# Tuning a minibinder against a flavobacterial reductase-like protein

The starting design is a helical minibinder of 85 residues. Its target is an NADPH-dependent FMN reductase-like domain-containing protein from a Flavobacteriales bacterium.

Target sequence: MKKVVLISTSLSATSKSASLIQSAAEQLKTAELIDLRQLSIPFCDGRKIEDYSKEIQLLFKTIEEADALVFGFPIYCYSISGVLKNFIDIFSHAMNGKRFGICAAAGSKLSYLAIADLHKIMQFQSNAIGVHPAVVADYTDFENDKPSLDIKERIQRMIAEL

Starting design: GDSNFLESIDLDDLIDFISGFFRVIAEKKFKGEEVTEEDLLKLAKKVKDPELKKRIEKAVKYMFKNYEPDNFTEHIDDLFYVIGL

The two are predicted to dock like this:
Amino acid sequence: MKKVVLISTSLSATSKSASLIQSAAEQLKTAELIDLRQLSIPFCDGRKIEDYSKEIQLLFKTIEEADALVFGFPIYCYSISGVLKNFIDIFSHAMNGKRFGICAAAGSKLSYLAIADLHKIMQFQSNAIGVHPAVVADYTDFENDKPSLDIKERIQRMIAEL
Amino acid sequence: GDSNFLESIDLDDLIDFISGFFRVIAEKKFKGEEVTEEDLLKLAKKVKDPELKKRIEKAVKYMFKNYEPDNFTEHIDDLFYVIGL
Repeated sequence: MKKVVLISTSLSATSKSASLIQSAAEQLKTAELIDLRQLSIPFCDGRKIEDYSKEIQLLFKTIEEADALVFGFPIYCYSISGVLKNFIDIFSHAMNGKRFGICAAAGSKLSYLAIADLHKIMQFQSNAIGVHPAVVADYTDFENDKPSLDIKERIQRMIAEL
Repeated sequence: GDSNFLESIDLDDLIDFISGFFRVIAEKKFKGEEVTEEDLLKLAKKVKDPELKKRIEKAVKYMFKNYEPDNFTEHIDDLFYVIGL
């Protein structure tokens, strides 16, 4: 049984990217969810993981034991969010060699370079394999604050590649 | 980038090419295999928009002319520039 860890990095109460991650969770049935709205992740300051709190050390172990990851994030300023970047800064060594999926919420799909940024960061830092397709949703891709059928199908295709 | 071009294309089509490009690079590296021009031109064939496809094919050929495949990710901005992004 492949263990998938879903990492929801939006801090917004009305997060569109958290909605994408929730849809992925419903399709996976056995995934573990790390929801950053419910955690206190400090800024990376270059310390070794052993020097962070026990909570951070436990999260590291959870990620390290995962077979695959899915990142949920809002696209801010044409790139990955600062929260996601900070998460990678702290936990990247737990992500080595893993397959990962992308669930990104955008104001506009003109921000497509954010996908390239995450692929590049993960490839260089963690030797990780970003799966295809990436899921990128703008405001037209939601119905009653939930992903459209087309987006749910893209999430299914992404999950199949993990 | 070329603003008229960007306004004319289906951005889902472009996003699909980007994710596919990085997937091919990463999978080949994982397997210890070298990326070939054919590998990337197969991705271009999946692109629906004819003008985007043409630009992608040109950009793929440019990358193989100017760089070794192991360095494509380092020079990804050149790929995007040739496409018109």

The binder's second helix supplies most of the interface, laying hydrophobic side chains against target Y112, A116 and I129 and forming salt bridges with target K109, R154, E161 and R99. Its fifth helix covers a neighboring strip from target L113 to F124.

All structures and outcomes here are computed, and none has been checked by experiment. Each variant is compared with the baseline, the best design up to that point.

## The second helix and its neighbors

The first mutation, D16→L, replaces an aspartate that rests against target H132 and pairs with target R154. Adding it should make binding much weaker. No reliable pose emerges, plausibly because leucine offers the arginine no charged partner.

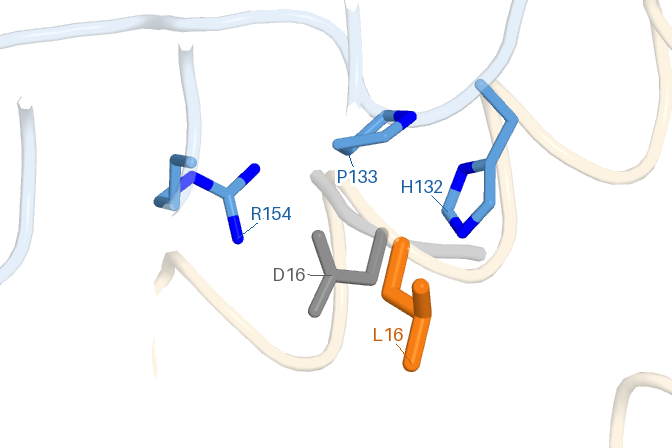
D16→L laid onto the earlier design's pose, with the old side chain gray, the new one orange, and target H132, P133 and R154 blue. Only one of the repeated predictions is pictured each time, with dashes for its possible hydrogen bonds; only those that persist from model to model count as bonds in the text.

L11→I alters a leucine touching target K109, L110 and Y112. My read is a probable loss in predicted affinity. Isoleucine keeps only the first two contacts, and its branching next to the backbone may suit this helical site poorly.

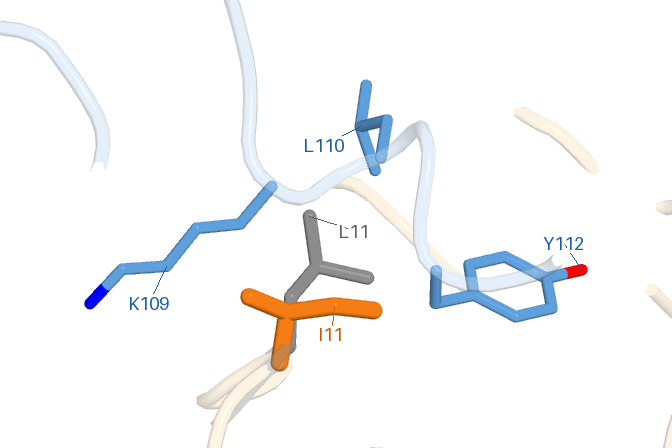
L11→I beside target K109, L110 and Y112.

The next variant combines I25→Q and T73→I. Binder I25 only grazes target Q123, while T73, on the fifth helix, lies against target K120, Q123 and F124 and hydrogen-bonds to Q123. When the pair is modeled, the complex is about as stable as before, so neither is kept. Q25 remains peripheral, and I73 retains target K120 and F124 but loses Q123. That hydrogen bond may be dispensable, though the two mutations could offset each other.

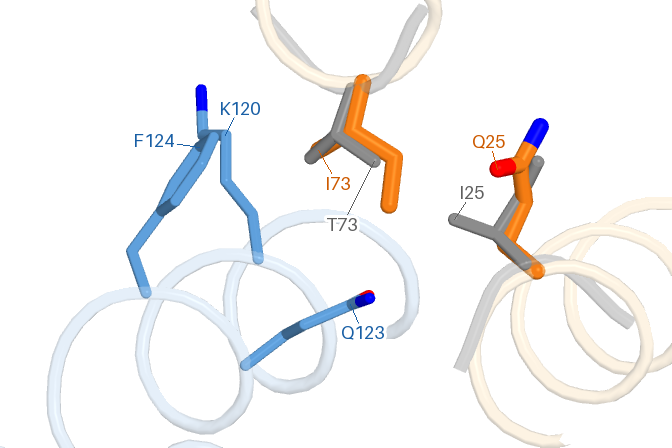
T73→I and I25→Q with target K120, Q123 and F124.

I15→M changes a residue nestled among target K109, Y112 and V136. This variant's predicted binding falls far below the baseline's. Its placement is uncertain, but the site may need isoleucine's compact shape more than a long, flexible chain.

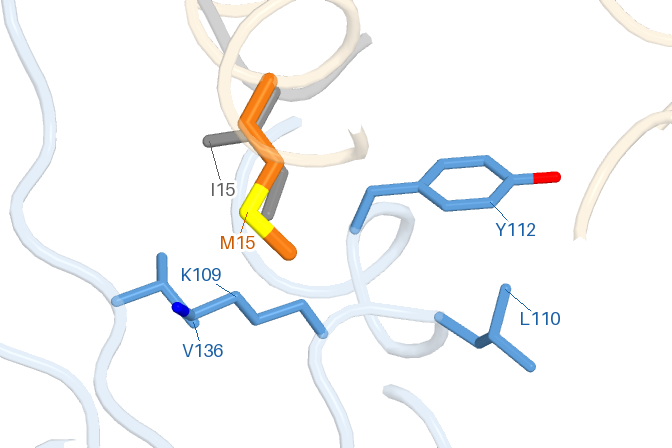
I15→M among target K109, L110, Y112 and V136.

A26→E replaces a small side chain whose only partner is target I129. Adding it should tighten binding, and it joins the baseline. The glutamate keeps that contact and hydrogen-bonds to target H119, Q123 and the backbone of G130, apparently satisfying polar groups that alanine cannot reach. Binder S19 and K29 also gain hydrogen bonds to the target backbone, while I15 loses target Y112 and I18 loses target A116.

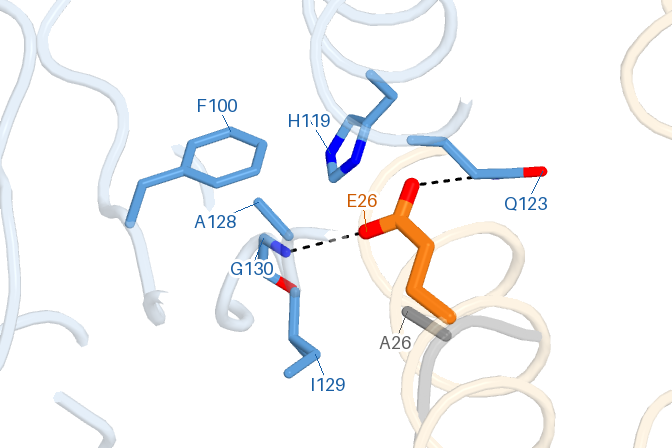
A26→E with target H119, Q123, I129 and G130.

## The edge at target K109

L11→F arrives together with D77→E. In the baseline, L11 touches target K109 and L110, and D77, on the fifth helix, has no steady partner. I read this pair as a likely gain in predicted affinity, and both are carried forward. F11 leans on target K109, and E77 just brushes target K120. Binder I15 and F80 pick up target Y112, while D12 and I15 let go of target K109. Better packing around the tyrosine may help, but neither mutation can be credited alone.

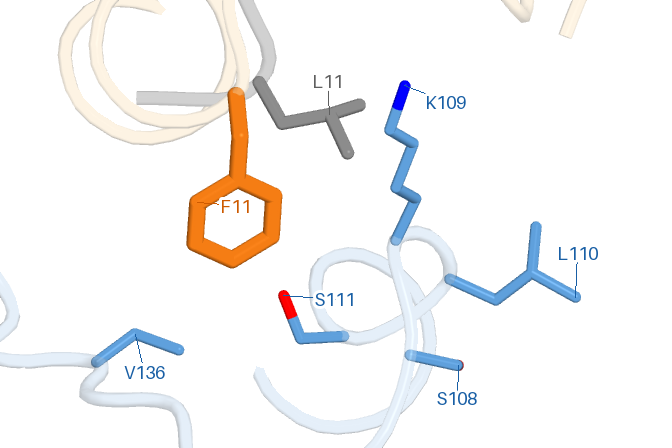
L11→F near target K109, L110 and V136.

E7→N, in the first helix, changes a glutamate that skims target K109. In the model, the complex's stability is essentially unaffected, and E7 stays. The asparagine hydrogen-bonds to that lysine, perhaps merely trading one weak attraction for another.

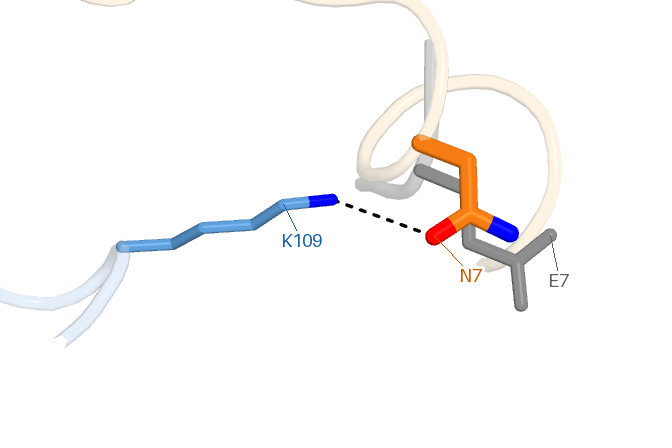
E7→N beside target K109.

## Beside target Q123

K29→M replaces a second-helix lysine that hydrogen-bonds to the backbone of target Q123. The variant is predicted to bind far less well than the baseline. Methionine still touches that glutamine, which suggests that nonpolar contact cannot stand in for lysine's charged, polar tip.

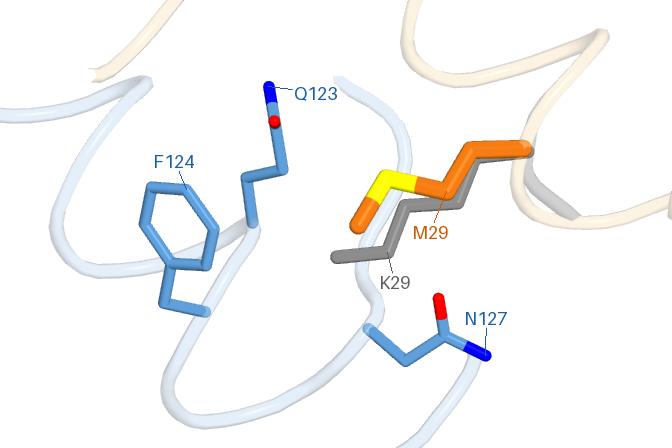
K29→M with target Q123, F124 and N127.

K29→Y exchanges the same hydrogen-bonding lysine for an aromatic ring. This should weaken binding sharply, and the binder finds no dependable pose. Both replacements remove a positive charge, which may matter for balancing the binder's nearby E26.

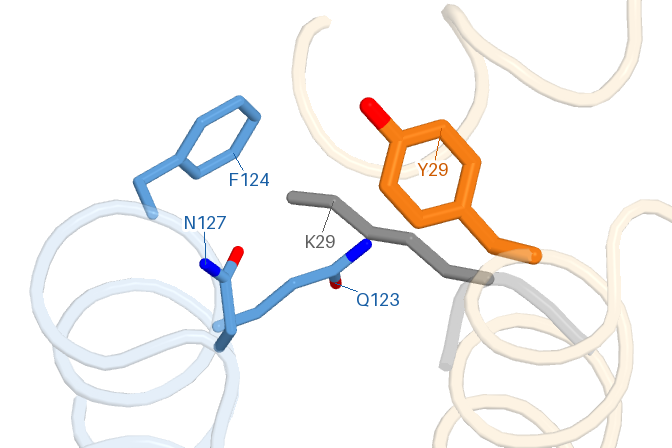
K29→Y with target Q123, F124 and N127.

## From target Y112 to H132

F80→L shrinks a fifth-helix residue spanning target Y112, L113 and A116. My read is a large drop in predicted affinity. Leucine no longer reaches A116, and renewed contacts with target K109 and L110 elsewhere do not compensate. The ring's breadth is probably needed to cover this patch.

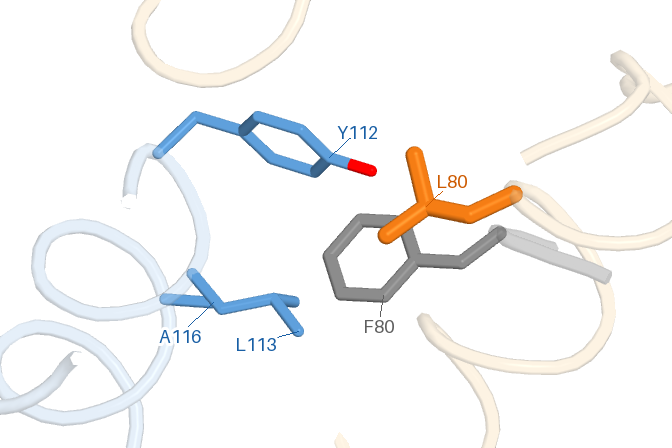
F80→L against target Y112, L113 and A116.

Back on the second helix, L14→D changes another partner of target Y112. When it is modeled, the complex is strongly destabilized and has no well-defined arrangement. The likely cost is putting a charge where a hydrophobic side chain shields the ring.

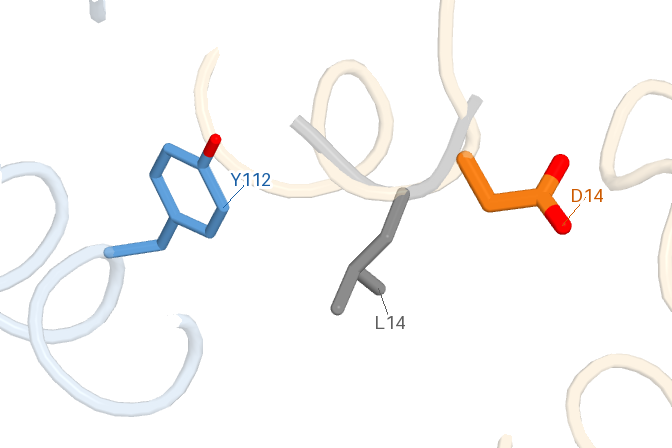
L14→D beside target Y112.

S19→H replaces a serine that hydrogen-bonds to target H132 and sits against target A134. The variant's computed binding trails the baseline's by a wide margin. With no trustworthy pose to inspect, crowding is a reasonable guess, since the helix passes close to the target here.

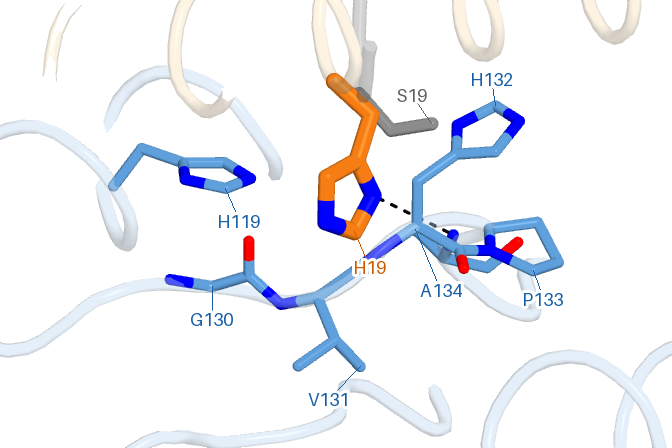
S19→H near target H119, H132, P133 and A134.

I18→Y enlarges a side chain resting on target Y112. Adding it should make binding much weaker. Yet the new tyrosine touches target Y112, L113, I115 and A116 and hydrogen-bonds to the A116 backbone. Binder F80 meanwhile loses target A116, so the two rings may compete for space, although the contacts alone do not explain so large a loss.

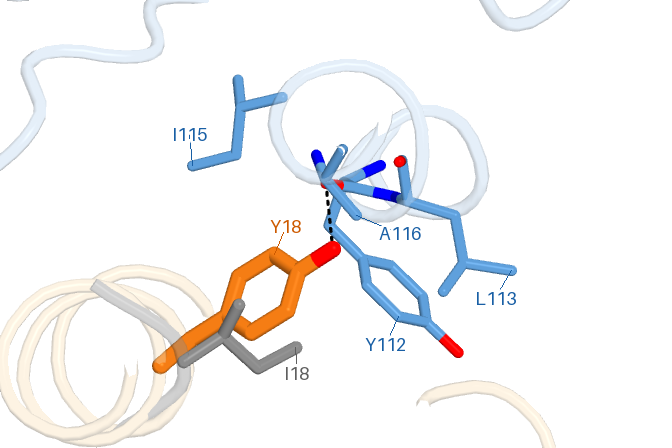
I18→Y with target Y112, L113, I115 and A116.

## Around target F124 and H132

T73→E changes the threonine that lies against target K120 and F124 and hydrogen-bonds to target Q123. Here I expect a steep loss of affinity. No convincing pose forms despite the nearby lysine. Since isoleucine appears tolerated in the earlier double variant, this site may prefer a compact, uncharged side chain.

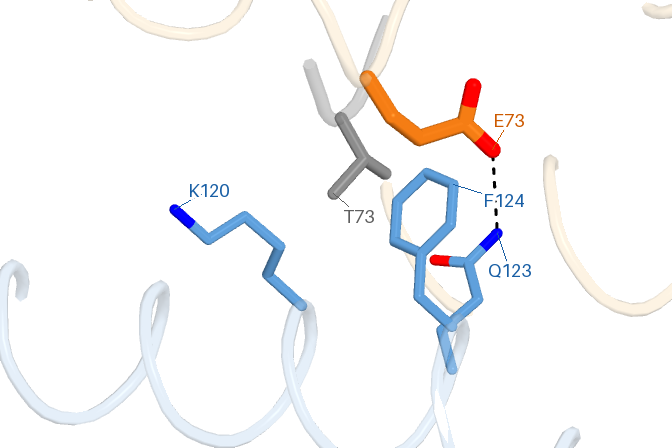
T73→E with target K120, Q123 and F124.

S19→L returns to the serine between target H132 and A134. Modeling it leaves the complex far less stable, with no secure placement for the binder. Histidine and leucine differ in polarity but are both larger than serine, so size is the likeliest shared problem.

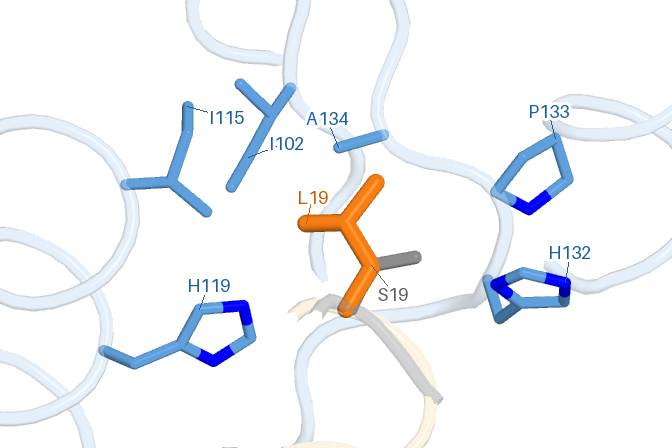
S19→L laid onto the earlier design's pose, near target I115, H119, H132 and A134.

R23→Y replaces a second-helix arginine that, in the current baseline, touches only target H132. This variant's predicted binding outperforms the baseline's, and the mutation is kept. Tyrosine lies along target I129, V131 and H132 and hydrogen-bonds to target R99 and E161. Its neutral hydroxyl can both donate and accept, which probably suits these opposite charges better than arginine does. Binder S19 gains contacts with target H132 and the A134 backbone. Binder K29 loses its bond to target Q123, suggesting that this bond is not the lysine's whole value.

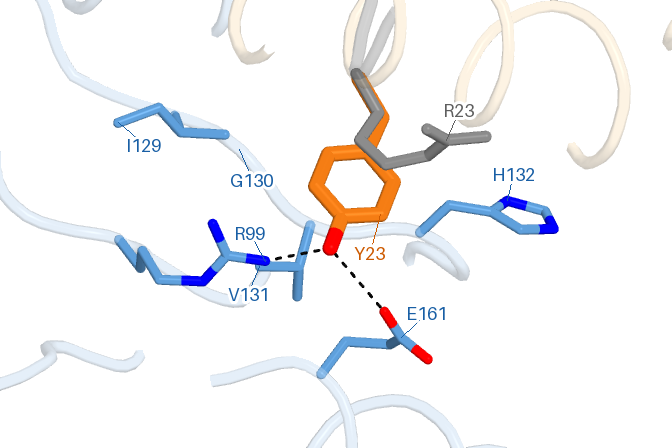
R23→Y among target R99, I129, V131, H132 and E161.

E74→R reverses the charge of a fifth-helix residue touching target F124. Adding it should weaken binding greatly. The arginine finds no lasting partner, binder E26 and T73 lose their hydrogen bonds to target Q123, and T73 also leaves target K120. Repulsion from that lysine may shift the binder, even as contacts return around target K109.

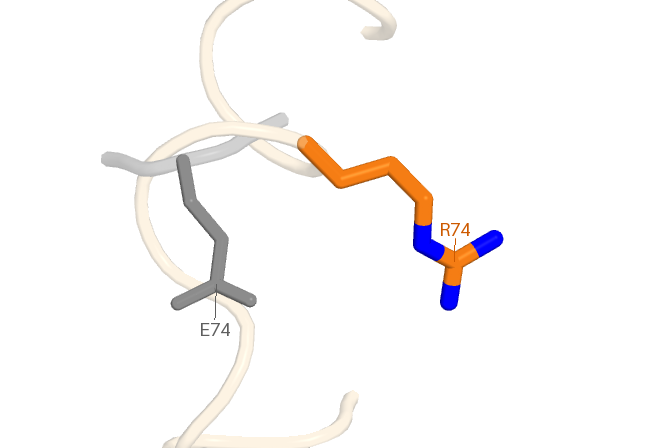
E74→R, with the old binder laid onto the new pose.

## The interface as a whole

The best design carries L11→F, R23→Y, A26→E and D77→E. It has a confidently modeled interface and is predicted to bind far better than the starting design.

Final design: GDSNFLESIDFDDLIDFISGFFYVIEEKKFKGEEVTEEDLLKLAKKVKDPELKKRIEKAVKYMFKNYEPDNFTEHIEDLFYVIGL

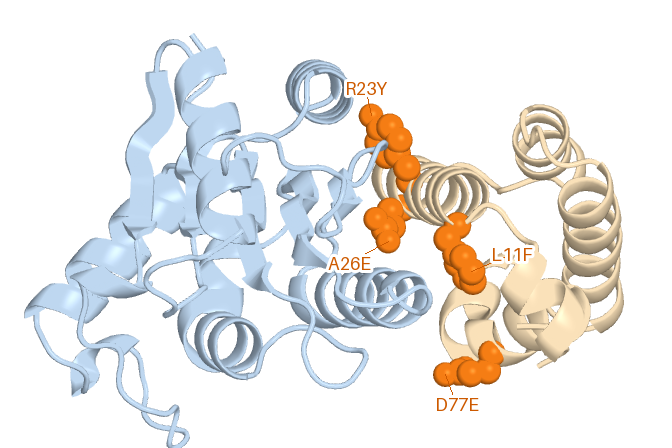
The final complex, with the target pale blue, the binder pale orange, and side chains that differ from the start as orange spheres.

The predictions favor hydrophobic cover for target Y112, L113 and A116, supplied by binder F11, L14, I15, I18, F22, F80 and L85, with F11 supported only in combination with E77. Beside that patch they favor well-matched polar groups on the binder: aspartate at 16 for target R154, a small serine at 19 for target H132, tyrosine at 23 between target R99 and E161, and glutamate at 26 for target H119 and Q123. Near target Q123 and F124, they prefer lysine at 29, a compact neutral residue at 73 and glutamate at 74.

They disfavor added bulk at binder positions 18 and 19, acidic residues at 14 and 73, and removing or reversing the charges at 16, 29 and 74. Even conservative swaps, such as isoleucine at 11, methionine at 15 or leucine at 80, are predicted to cost affinity, so the shape of each hydrophobic side chain appears to matter as well as its chemistry.